The target is a peptidylprolyl isomerase from Aspergillaceae.

Target sequence: MGVTKQTISPGNGTDFPNPGSMCAIDYTGALYDPSRADNHFMGKEFDSSRSRGPLEVNIGIGKVIKGWDQGVLQMSLGERAILTISSDSAYGQRGFAGLIPAHSDLVFDCHLVSIDGKSI

Starting nanobody, numbered sequentially along the chain: QVQLVESGGGLVQAGGSLRLSCVVSGSISSGYIQGWYRQAPGKQRELVAAIYSGGLTDYVDSVKGRFTISKDNAKKTVYLQMNSLKPEDTADYFCNLSSPFRLDPPVWGQGTQVTVSS

A model of the two together, with the target as the first chain:
Amino acid sequence: MGVTKQTISPGNGTDFPNPGSMCAIDYTGALYDPSRADNHFMGKEFDSSRSRGPLEVNIGIGKVIKGWDQGVLQMSLGERAILTISSDSAYGQRGFAGLIPAHSDLVFDCHLVSIDGKSI
Amino acid sequence: QVQLVESGGGLVQAGGSLRLSCVVSGSISSGYIQGWYRQAPGKQRELVAAIYSGGLTDYVDSVKGRFTISKDNAKKTVYLQMNSLKPEDTADYFCNLSSPFRLDPPVWGQGTQVTVSS
């Protein structure tokens, strides 16, 4: 299983992205840490949308790693969820440019703010 | 289209200091990390330092305690303060925008040369 979604706060349950939808997503991304069950297994943070605002990106068409595409497609408008993404659904065995070790799982706290301009 | 322009390189004696600047033209959306890389003659390009959007930093071991990465978001500028320079720091230095989860190619500057003489 390449991505696991754990809903923290439900969305509207009716509006879901389609492949190609422009989604706005607030997120915090961290390395997976099995010792941090107290924080959704989020370890060292490597990025967040706090300072620059929600990420706007097309979902489901390979603009982001597979775990994001698969995970966000399962979220309804307004949902907040934790996406735990296996290294096979991220950068795999080589890691990311010295910043993310090889074979690292990633955890994203995501809030789907809008789908194609629609928000709650 | 985002462009990166480095400046501040030059010739410096061992033990000296330089500050590199990387000015970003255009808008940077969420999902990008800013960093400095270097490439010595005949070697592969390697990470030197990175700064995350929240201000956390990472460094390659060989520069820890000597180099400091910082940013000024208002000026869209990332800095690399290089102290206690050694001849082995001689390289072309490149700033970079890349993402751990977005799949578009990284953006690179054209580089600025640092030469450290003994």

All structures and binding effects here are computed rather than measured, and may be mistaken.

## Mutant 1: Gly54→Asn + Arg102→Ile

In the binder, Gly54 of CDR2 has no steady partner, while Arg102 of CDR3 lies against target Leu55. The mutant outperforms the starting design in silico and becomes the parent sequence, against which new mutants are judged. Ile102 keeps the Leu55 contact, and Asn54 only grazes target Glu45. An aliphatic side chain plausibly suits a leucine neighbor better than a charged one, though the two substitutions are not tested separately.

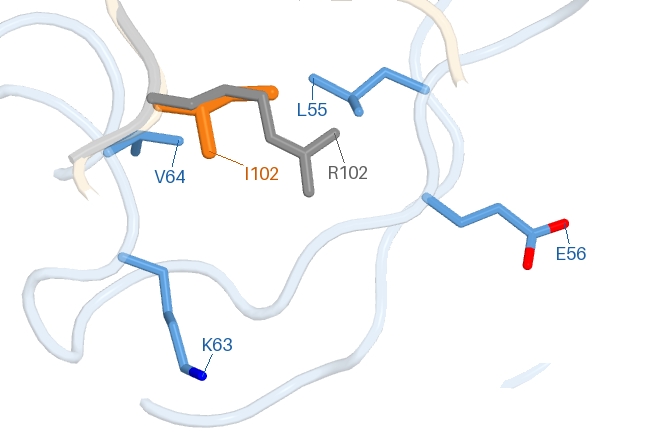
Arg102→Ile, with the old side chain gray, the new one orange, and target Leu55, Glu56, Lys63 and Val64 blue. The close-ups each come from a single predicted structure, whose polar contacts are dashed; the description keeps to bonds found in a majority of the models.

## Mutant 2: Ser98→Glu + Leu103→Asn

Binder Ser98 rests on target Phe96. Binder Leu103 covers the target loop of Lys63, Val64 and Ile65, pairing backbones with Lys63. Predicted binding is essentially unchanged, so the parent sequence stays. Glu98 still meets Phe96, while Asn103 gives up Ile65 but hydrogen-bonds to the backbone of target Gly62 and Val64, perhaps an even trade.

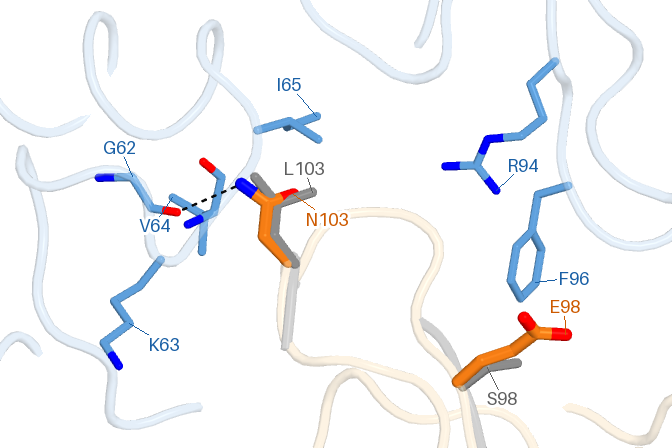
Leu103→Asn and Ser98→Glu, with target Gly62 through Ile65, Arg94 and Phe96.

## Mutant 3: Ser29→Tyr

Ser29, in CDR1, hydrogen-bonds through its backbone to target Arg52. By the model, the mutant is less likely to bind, and it is dropped. Tyr29 keeps that bond but adds nothing, and binder Ser30 loses contact with target Tyr27. The bulky ring may be nudging CDR1 out of position.

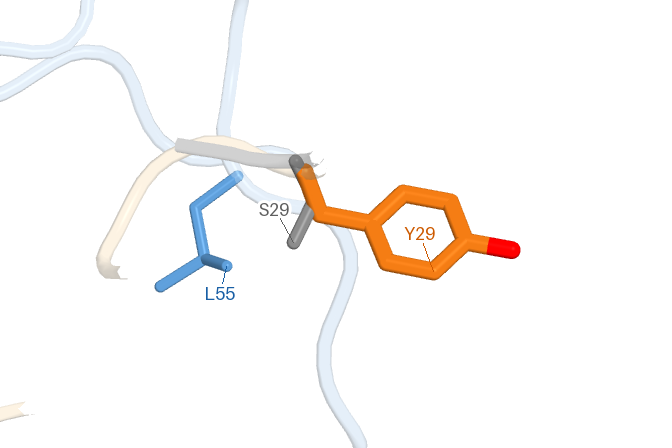
Ser29→Tyr, shown with target Leu55.

## Mutant 4: Pro100→Leu + Phe101→Leu

In CDR3, Pro100 touches target Phe46, Phe96 and Ile100. Its neighbor Phe101 fills a pocket of target Tyr27, Leu55, Ile65, Trp68 and Phe108. Predicted binding is sharply reduced, and the parent sequence stands. Leu100 now meets target Asp47 and Phe96, Leu101 no longer reaches Leu55, and CDR1 loses packing against target Tyr27, Ser49 and Arg52. Both leucines are hydrophobic, so the difficulty is probably their shape in this setting.

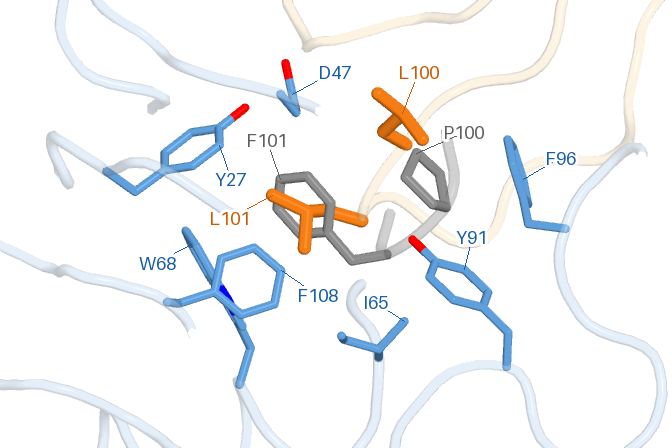
Pro100→Leu and Phe101→Leu among target Tyr27, Asp47, Ile65, Trp68, Tyr91, Phe96 and Phe108.

## Mutant 5: Asp58→Phe + Phe101→Leu

Binder Asp58 forms a salt bridge with target Lys44 and touches target Leu99, while binder Phe101 occupies the pocket. This pair underperforms in silico and is not kept. Phe58 exchanges those contacts for target Gly98. Leu101 stays in the pocket, but CDR1 loosens as in mutant 4, which casts suspicion on the substitution the two share.

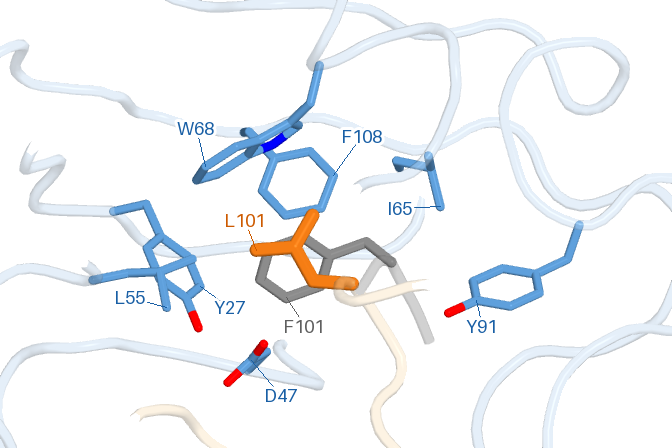
Phe101→Leu with target Tyr27, Leu55, Ile65, Trp68, Tyr91 and Phe108.

## Mutant 6: Ser98→Glu + Pro100→Leu

Both original binder residues touch target Phe96, and the proline also meets target Phe46 and Ile100. The model makes this mutant much less likely to bind, so it is discarded. Glu98 gains a salt bridge to target Arg94, and Leu100 lies against target Phe46, Asp47, Phe96 and Leu99. However, the whole binder shifts and CDR1 loses packing, which may outweigh these attractive local contacts.

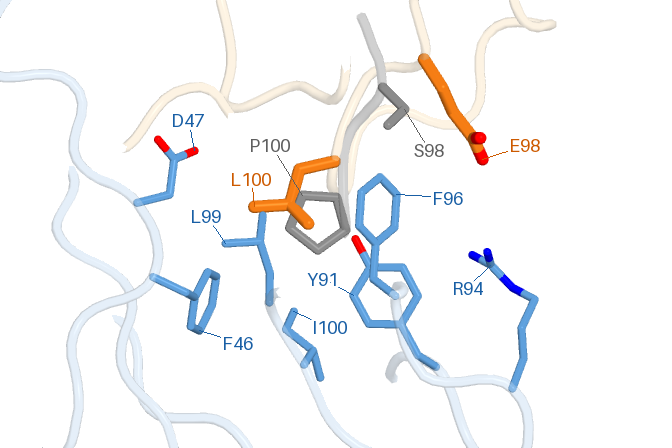
Pro100→Leu and Ser98→Glu near target Phe46, Asp47, Arg94, Phe96 and Leu99.

## Mutant 7: Ser30→Arg + Asp58→Phe

Binder Ser30 nestles among target Tyr27, Ser49 and Leu55, hydrogen-bonding to the backbone of target Gly53. Binder Asp58 pairs with target Lys44. Predicted binding falls steeply, and neither substitution is kept. Arg30 retains only Leu55, nearby binder residues let go of target Arg52, and Phe58 forfeits the salt bridge. A long, positive side chain probably fits poorly in a snug site near another arginine, though its effect is not isolated.

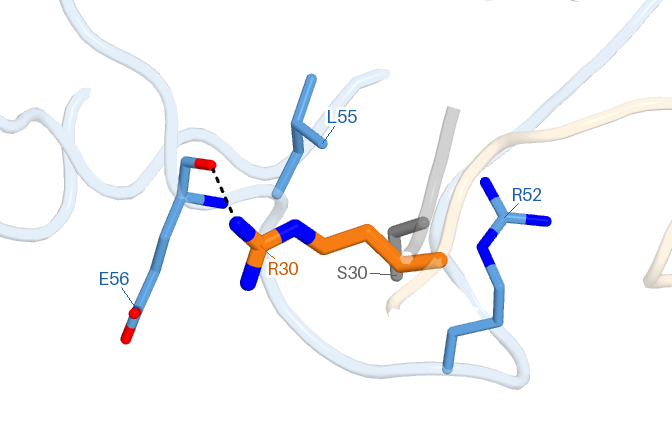
Ser30→Arg with target Arg52, Leu55 and Glu56, the old binder overlaid on the new pose.

## Mutant 8: Ser99→Ile

Binder Ser99 makes only glancing contact with target Phe96. The mutant underperforms by a wide margin in silico, leaving the parent sequence in place. The model cannot position this binder reliably, so there are no contacts to explain the loss.

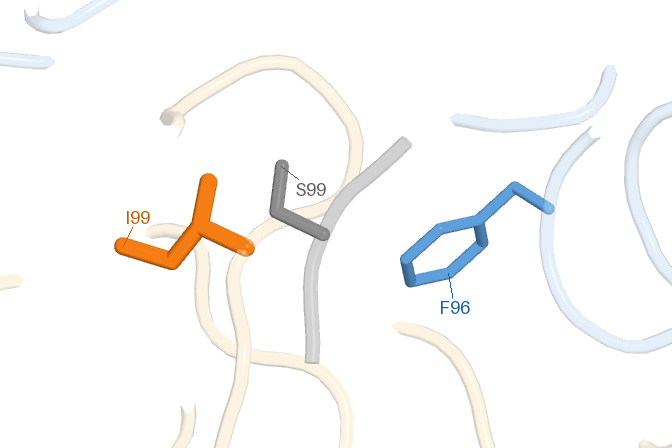
Ser99→Ile, shown with target Phe96.

## Mutant 9: Phe101→Leu

Binder Phe101, which fills the pocket and pairs backbones with target Ile65, now changes alone. Predicted binding is greatly reduced, and the phenylalanine stays. Leu101 picks up target Val64 and a backbone hydrogen bond to target Tyr91, but misses target Leu55 and Phe108. CDR1 also loses contacts with target Tyr27 and Arg52. In this parent sequence, the larger ring seems to fill the pocket in a way that keeps CDR1 seated.

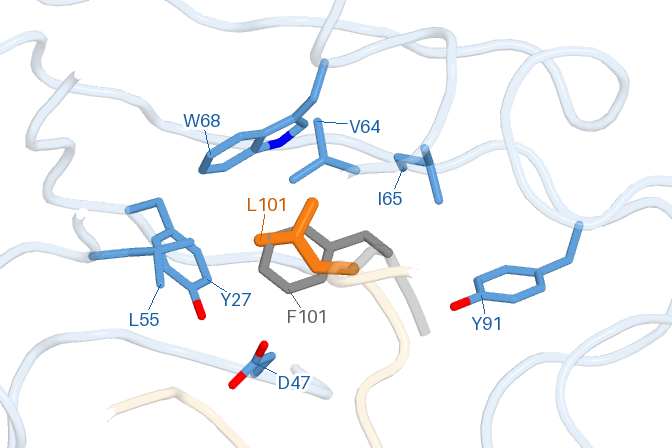
Phe101→Leu among target Tyr27, Leu55, Val64, Ile65, Trp68 and Tyr91.

## Mutant 10: Tyr52→Ser + Pro100→Leu + Phe101→Leu + Leu103→Asn

Binder Tyr52 and Pro100 both lean on target Phe46, while binder Phe101 sits in the pocket and Leu103 follows the target's Lys63 loop. The combination outperforms the parent sequence in silico and replaces it.

Leu100 and Leu101 make the same contacts as in mutant 4, and CDR1 again loses packing. Here, though, Asn103 hydrogen-bonds to the backbone of target Gly62 and Val64. Ser52 only brushes Phe46, while binder Leu56 settles against it and target Lys44. Since only Ser52 and Asn103 distinguish this mutant from mutant 4, one or both apparently make the leucines workable, perhaps by supporting a fit that depends less on CDR1.

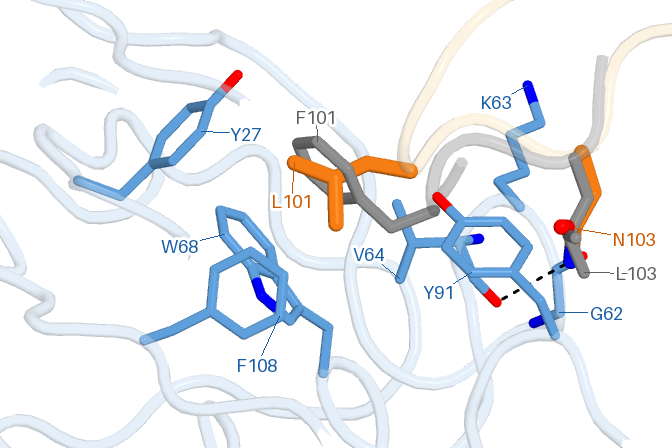
Phe101→Leu and Leu103→Asn with target Tyr27, Gly62 through Val64, Trp68, Tyr91 and Phe108.

## Mutant 11: Asp58→Phe

In the new parent sequence, binder Asp58 touches target Leu99 but no longer pairs with target Lys44. Predicted binding is improved, and the substitution is carried forward. Phe58 spreads over target Gly98 and Leu99, a nonpolar surface that should suit a ring better than a carboxylate. Unlike in mutants 5 and 7, there is no salt bridge to sacrifice.

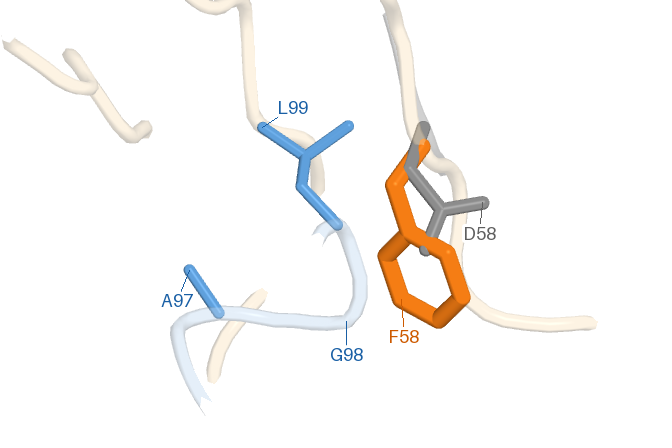
Asp58→Phe beside target Ala97, Gly98 and Leu99.

## Mutant 12: Gly31→Ser

Gly31 of CDR1 lies just within reach of target Tyr27, Asp47 and Arg52. With serine here, the model finds binding less likely, so glycine is retained. Ser31 gains a hydrogen bond to Asp47, and binder Ser53 gains one to Arg52, so the contacts do not explain the result. Glycine's backbone freedom may be what matters.

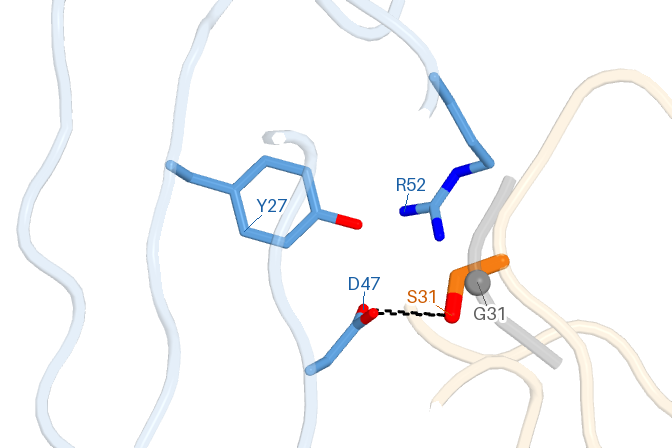
Gly31→Ser with target Tyr27, Asp47 and Arg52.

## Mutant 13: Ser30→Ile + Asn54→Trp

Binder Ser30 now only skims target Arg52 and Leu55, and binder Asn54 lightly touches target Glu45, Phe46 and Asp47. The mutant underperforms heavily in silico and is set aside. Ile30 meets Leu55, and Trp54 covers target Phe46 through Ser48. The hydrogen bond to target Tyr91 moves from the backbone of binder Leu101 to that of Leu100, suggesting that bulk at the rim disturbs how CDR3 sits.

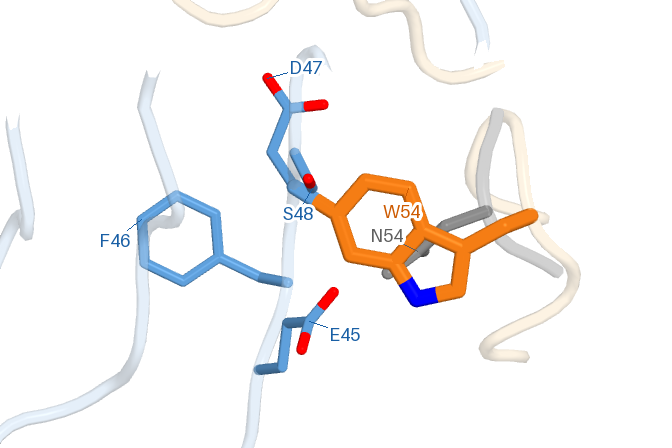
Asn54→Trp alongside target Glu45, Phe46, Asp47 and Ser48.

## Mutant 14: Ile33→Val + Ser99→Ile

Binder Ile33 rests on target Phe96 and Leu99, while binder Ser99 grazes Phe96. Predicted binding stays about level, and the parent sequence is retained. Val33 adds target Ala97, Ile99 remains peripheral, and binder Ala50 and Phe58 lose target Leu99. The contrast with mutant 8 suggests that tolerance of Ile99 depends on the surrounding sequence.

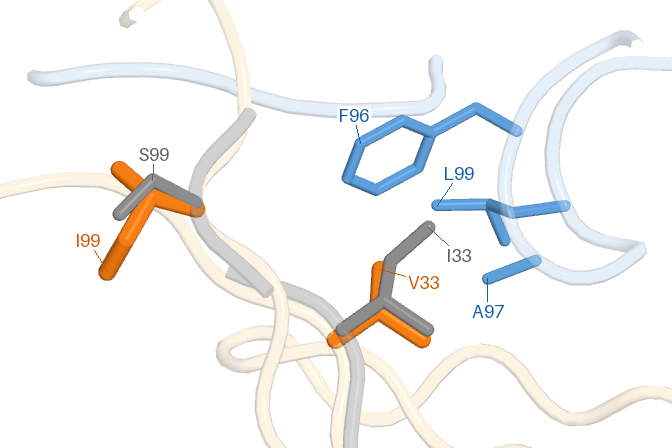
Ile33→Val and Ser99→Ile near target Phe96, Ala97 and Leu99.

## Mutant 15: Ile51→Val + Leu56→Val

In CDR2, Ile51 scarcely reaches target Leu99, whereas Leu56 lies against target Lys44 and Phe46. Predicted binding is reduced, and both substitutions are dropped. Val51 behaves much as before, but Val56 leaves its partners for Leu99. Leucine's extra reach toward Phe46 is the likelier loss, although neither change is tested alone.

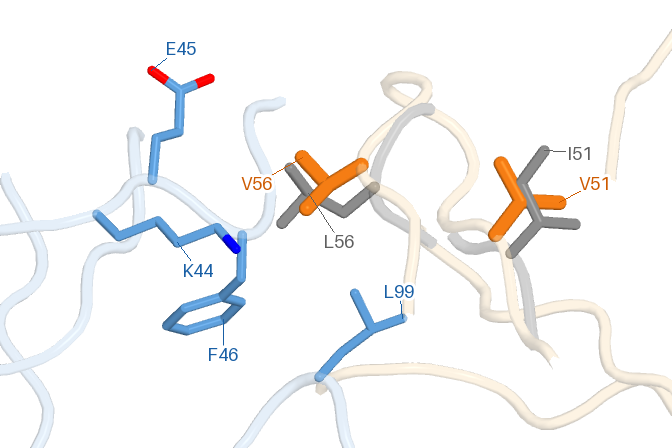
Leu56→Val and Ile51→Val with target Lys44, Glu45, Phe46 and Leu99.

## Mutant 16: Ile33→Val + Leu101→Pro

Binder Ile33 contacts target Phe96 and Leu99. Binder Leu101 occupies the pocket, its backbone hydrogen-bonded to target Ile65 and Tyr91. By the model, the mutant is about as likely to bind as the parent sequence, which stays. Pro101 keeps the Ile65 bond, swaps target Phe108 for Leu55 and loses the Tyr91 bond, consistent with proline's missing amide hydrogen. New hydrogen bonds from binder Ser30 and Ser53 to target Arg52 may compensate, as may Val33 reaching target Ala97.

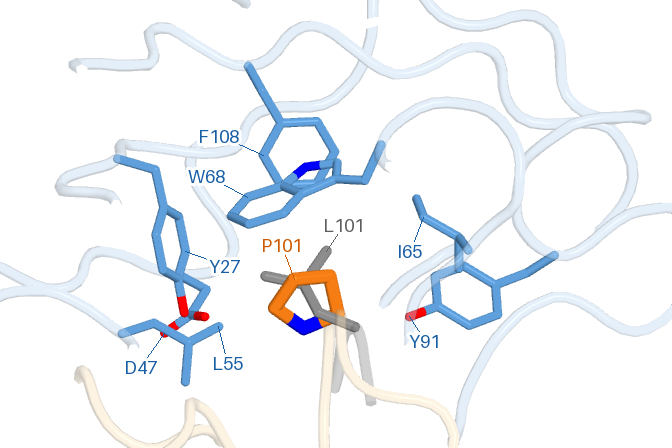
Leu101→Pro among target Tyr27, Leu55, Ile65, Trp68, Tyr91 and Phe108.

## Mutant 17: Ile33→Val + Ser98→Glu

Binder Ile33 and Ser98 both touch target Phe96, with Ile33 also on target Leu99. In silico, this mutant outperforms the parent sequence and takes its place. Val33 keeps both contacts, and Glu98 adds a salt bridge to target Arg94 while staying on Phe96. That charge pair is the likeliest explanation, since Val33 brings no net gain with other partners in mutants 14 and 16. Still, Glu98 is never tested alone, and the same bridge does not save mutant 6.

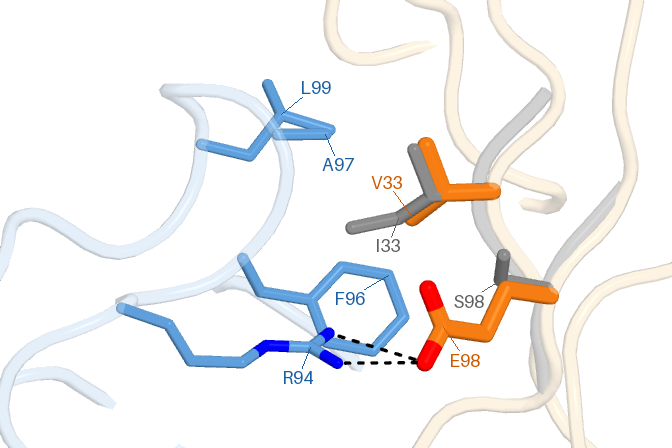
Ile33→Val and Ser98→Glu with target Arg94, Phe96, Ala97 and Leu99.

## Mutant 18: Phe58→His

Binder Phe58 covers target Gly98 and Leu99. There is no clear change in predicted binding, so phenylalanine remains. His58 touches the same residues, suggesting that a flat ring serves here even when it is more polar.

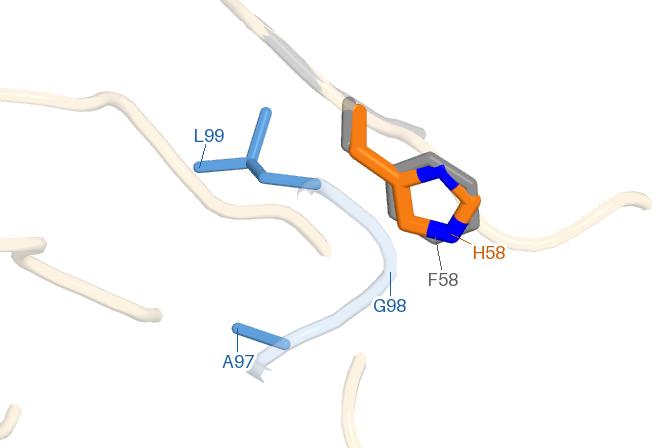
Phe58→His beside target Ala97, Gly98 and Leu99.

## Mutant 19: Gly31→Leu + Ser53→Asn + Leu56→Gly + Glu98→Pro

Binder Gly31 and Ser53 brush target Asp47 and Arg52. Binder Leu56 rests on target Phe46, and binder Glu98 engages target Arg94 and Phe96. The mutant is far less likely to bind, by the model, and is rejected. No reliable placement emerges, so the cause cannot be assigned, although the changes remove both a packing side chain and the charge needed for the salt bridge.

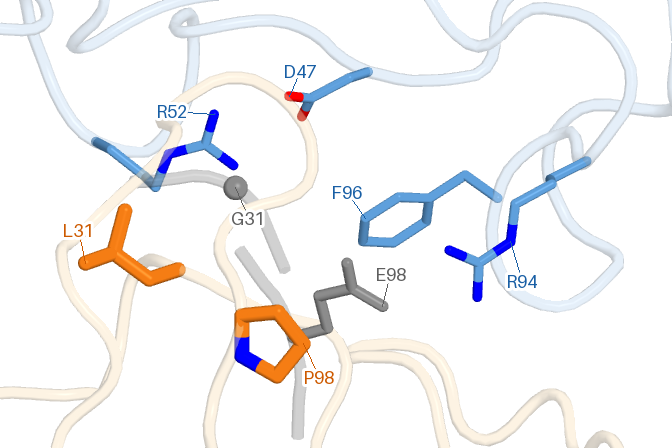
Glu98→Pro and Gly31→Leu with target Asp47, Arg52, Arg94 and Phe96.

## What this target wants

The best design is mutant 17, which far outperforms the starting nanobody in silico. It carries Ile33→Val + Tyr52→Ser + Gly54→Asn + Asp58→Phe + Ser98→Glu + Pro100→Leu + Phe101→Leu + Arg102→Ile + Leu103→Asn.

Final sequence: QVQLVESGGGLVQAGGSLRLSCVVSGSISSGYVQGWYRQAPGKQRELVAAISSNGLTFYVDSVKGRFTISKDNAKKTVYLQMNSLKPEDTADYFCNLESLLINDPPVWGQGTQVTVSS

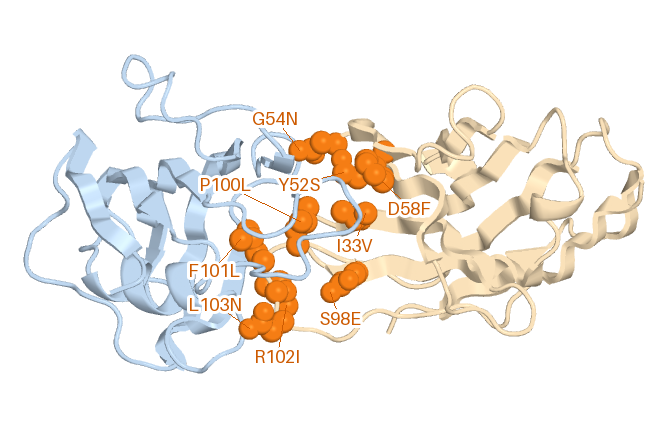
The final complex, with the target pale blue, the binder pale orange and the side chains that differ from the start as orange spheres.

The predictions favor an interface carried by CDR3. Binder position 101 needs a hydrophobic side chain in the pocket of target Tyr27, Ile65, Trp68 and Phe108, with its backbone paired to Ile65. Nonpolar binder residues at 100 and 102 flank it, against target Phe96 and Val57. Polar contacts secure either end: binder Glu98 pairs with target Arg94, and binder Asn103 hydrogen-bonds along the backbone of target Gly62 through Val64. The leucines at 100 and 101 are favored only in the company of Ser52 and Asn103, so these are best transferred as a set.

Around that core, the model favors a modest aliphatic residue at binder position 33 against target Phe96 and Leu99, a leucine at 56 that reaches target Phe46, and a ring at 58 over target Gly98 and Leu99.

The predictions argue against enlarging binder positions 29 to 31 and, less certainly, against a bulky residue at 54 or a shorter one at 56. They also caution against counting on an added contact: a new hydrogen bond or salt bridge can accompany reduced predicted binding, so each substitution needs judging in the sequence that will carry it.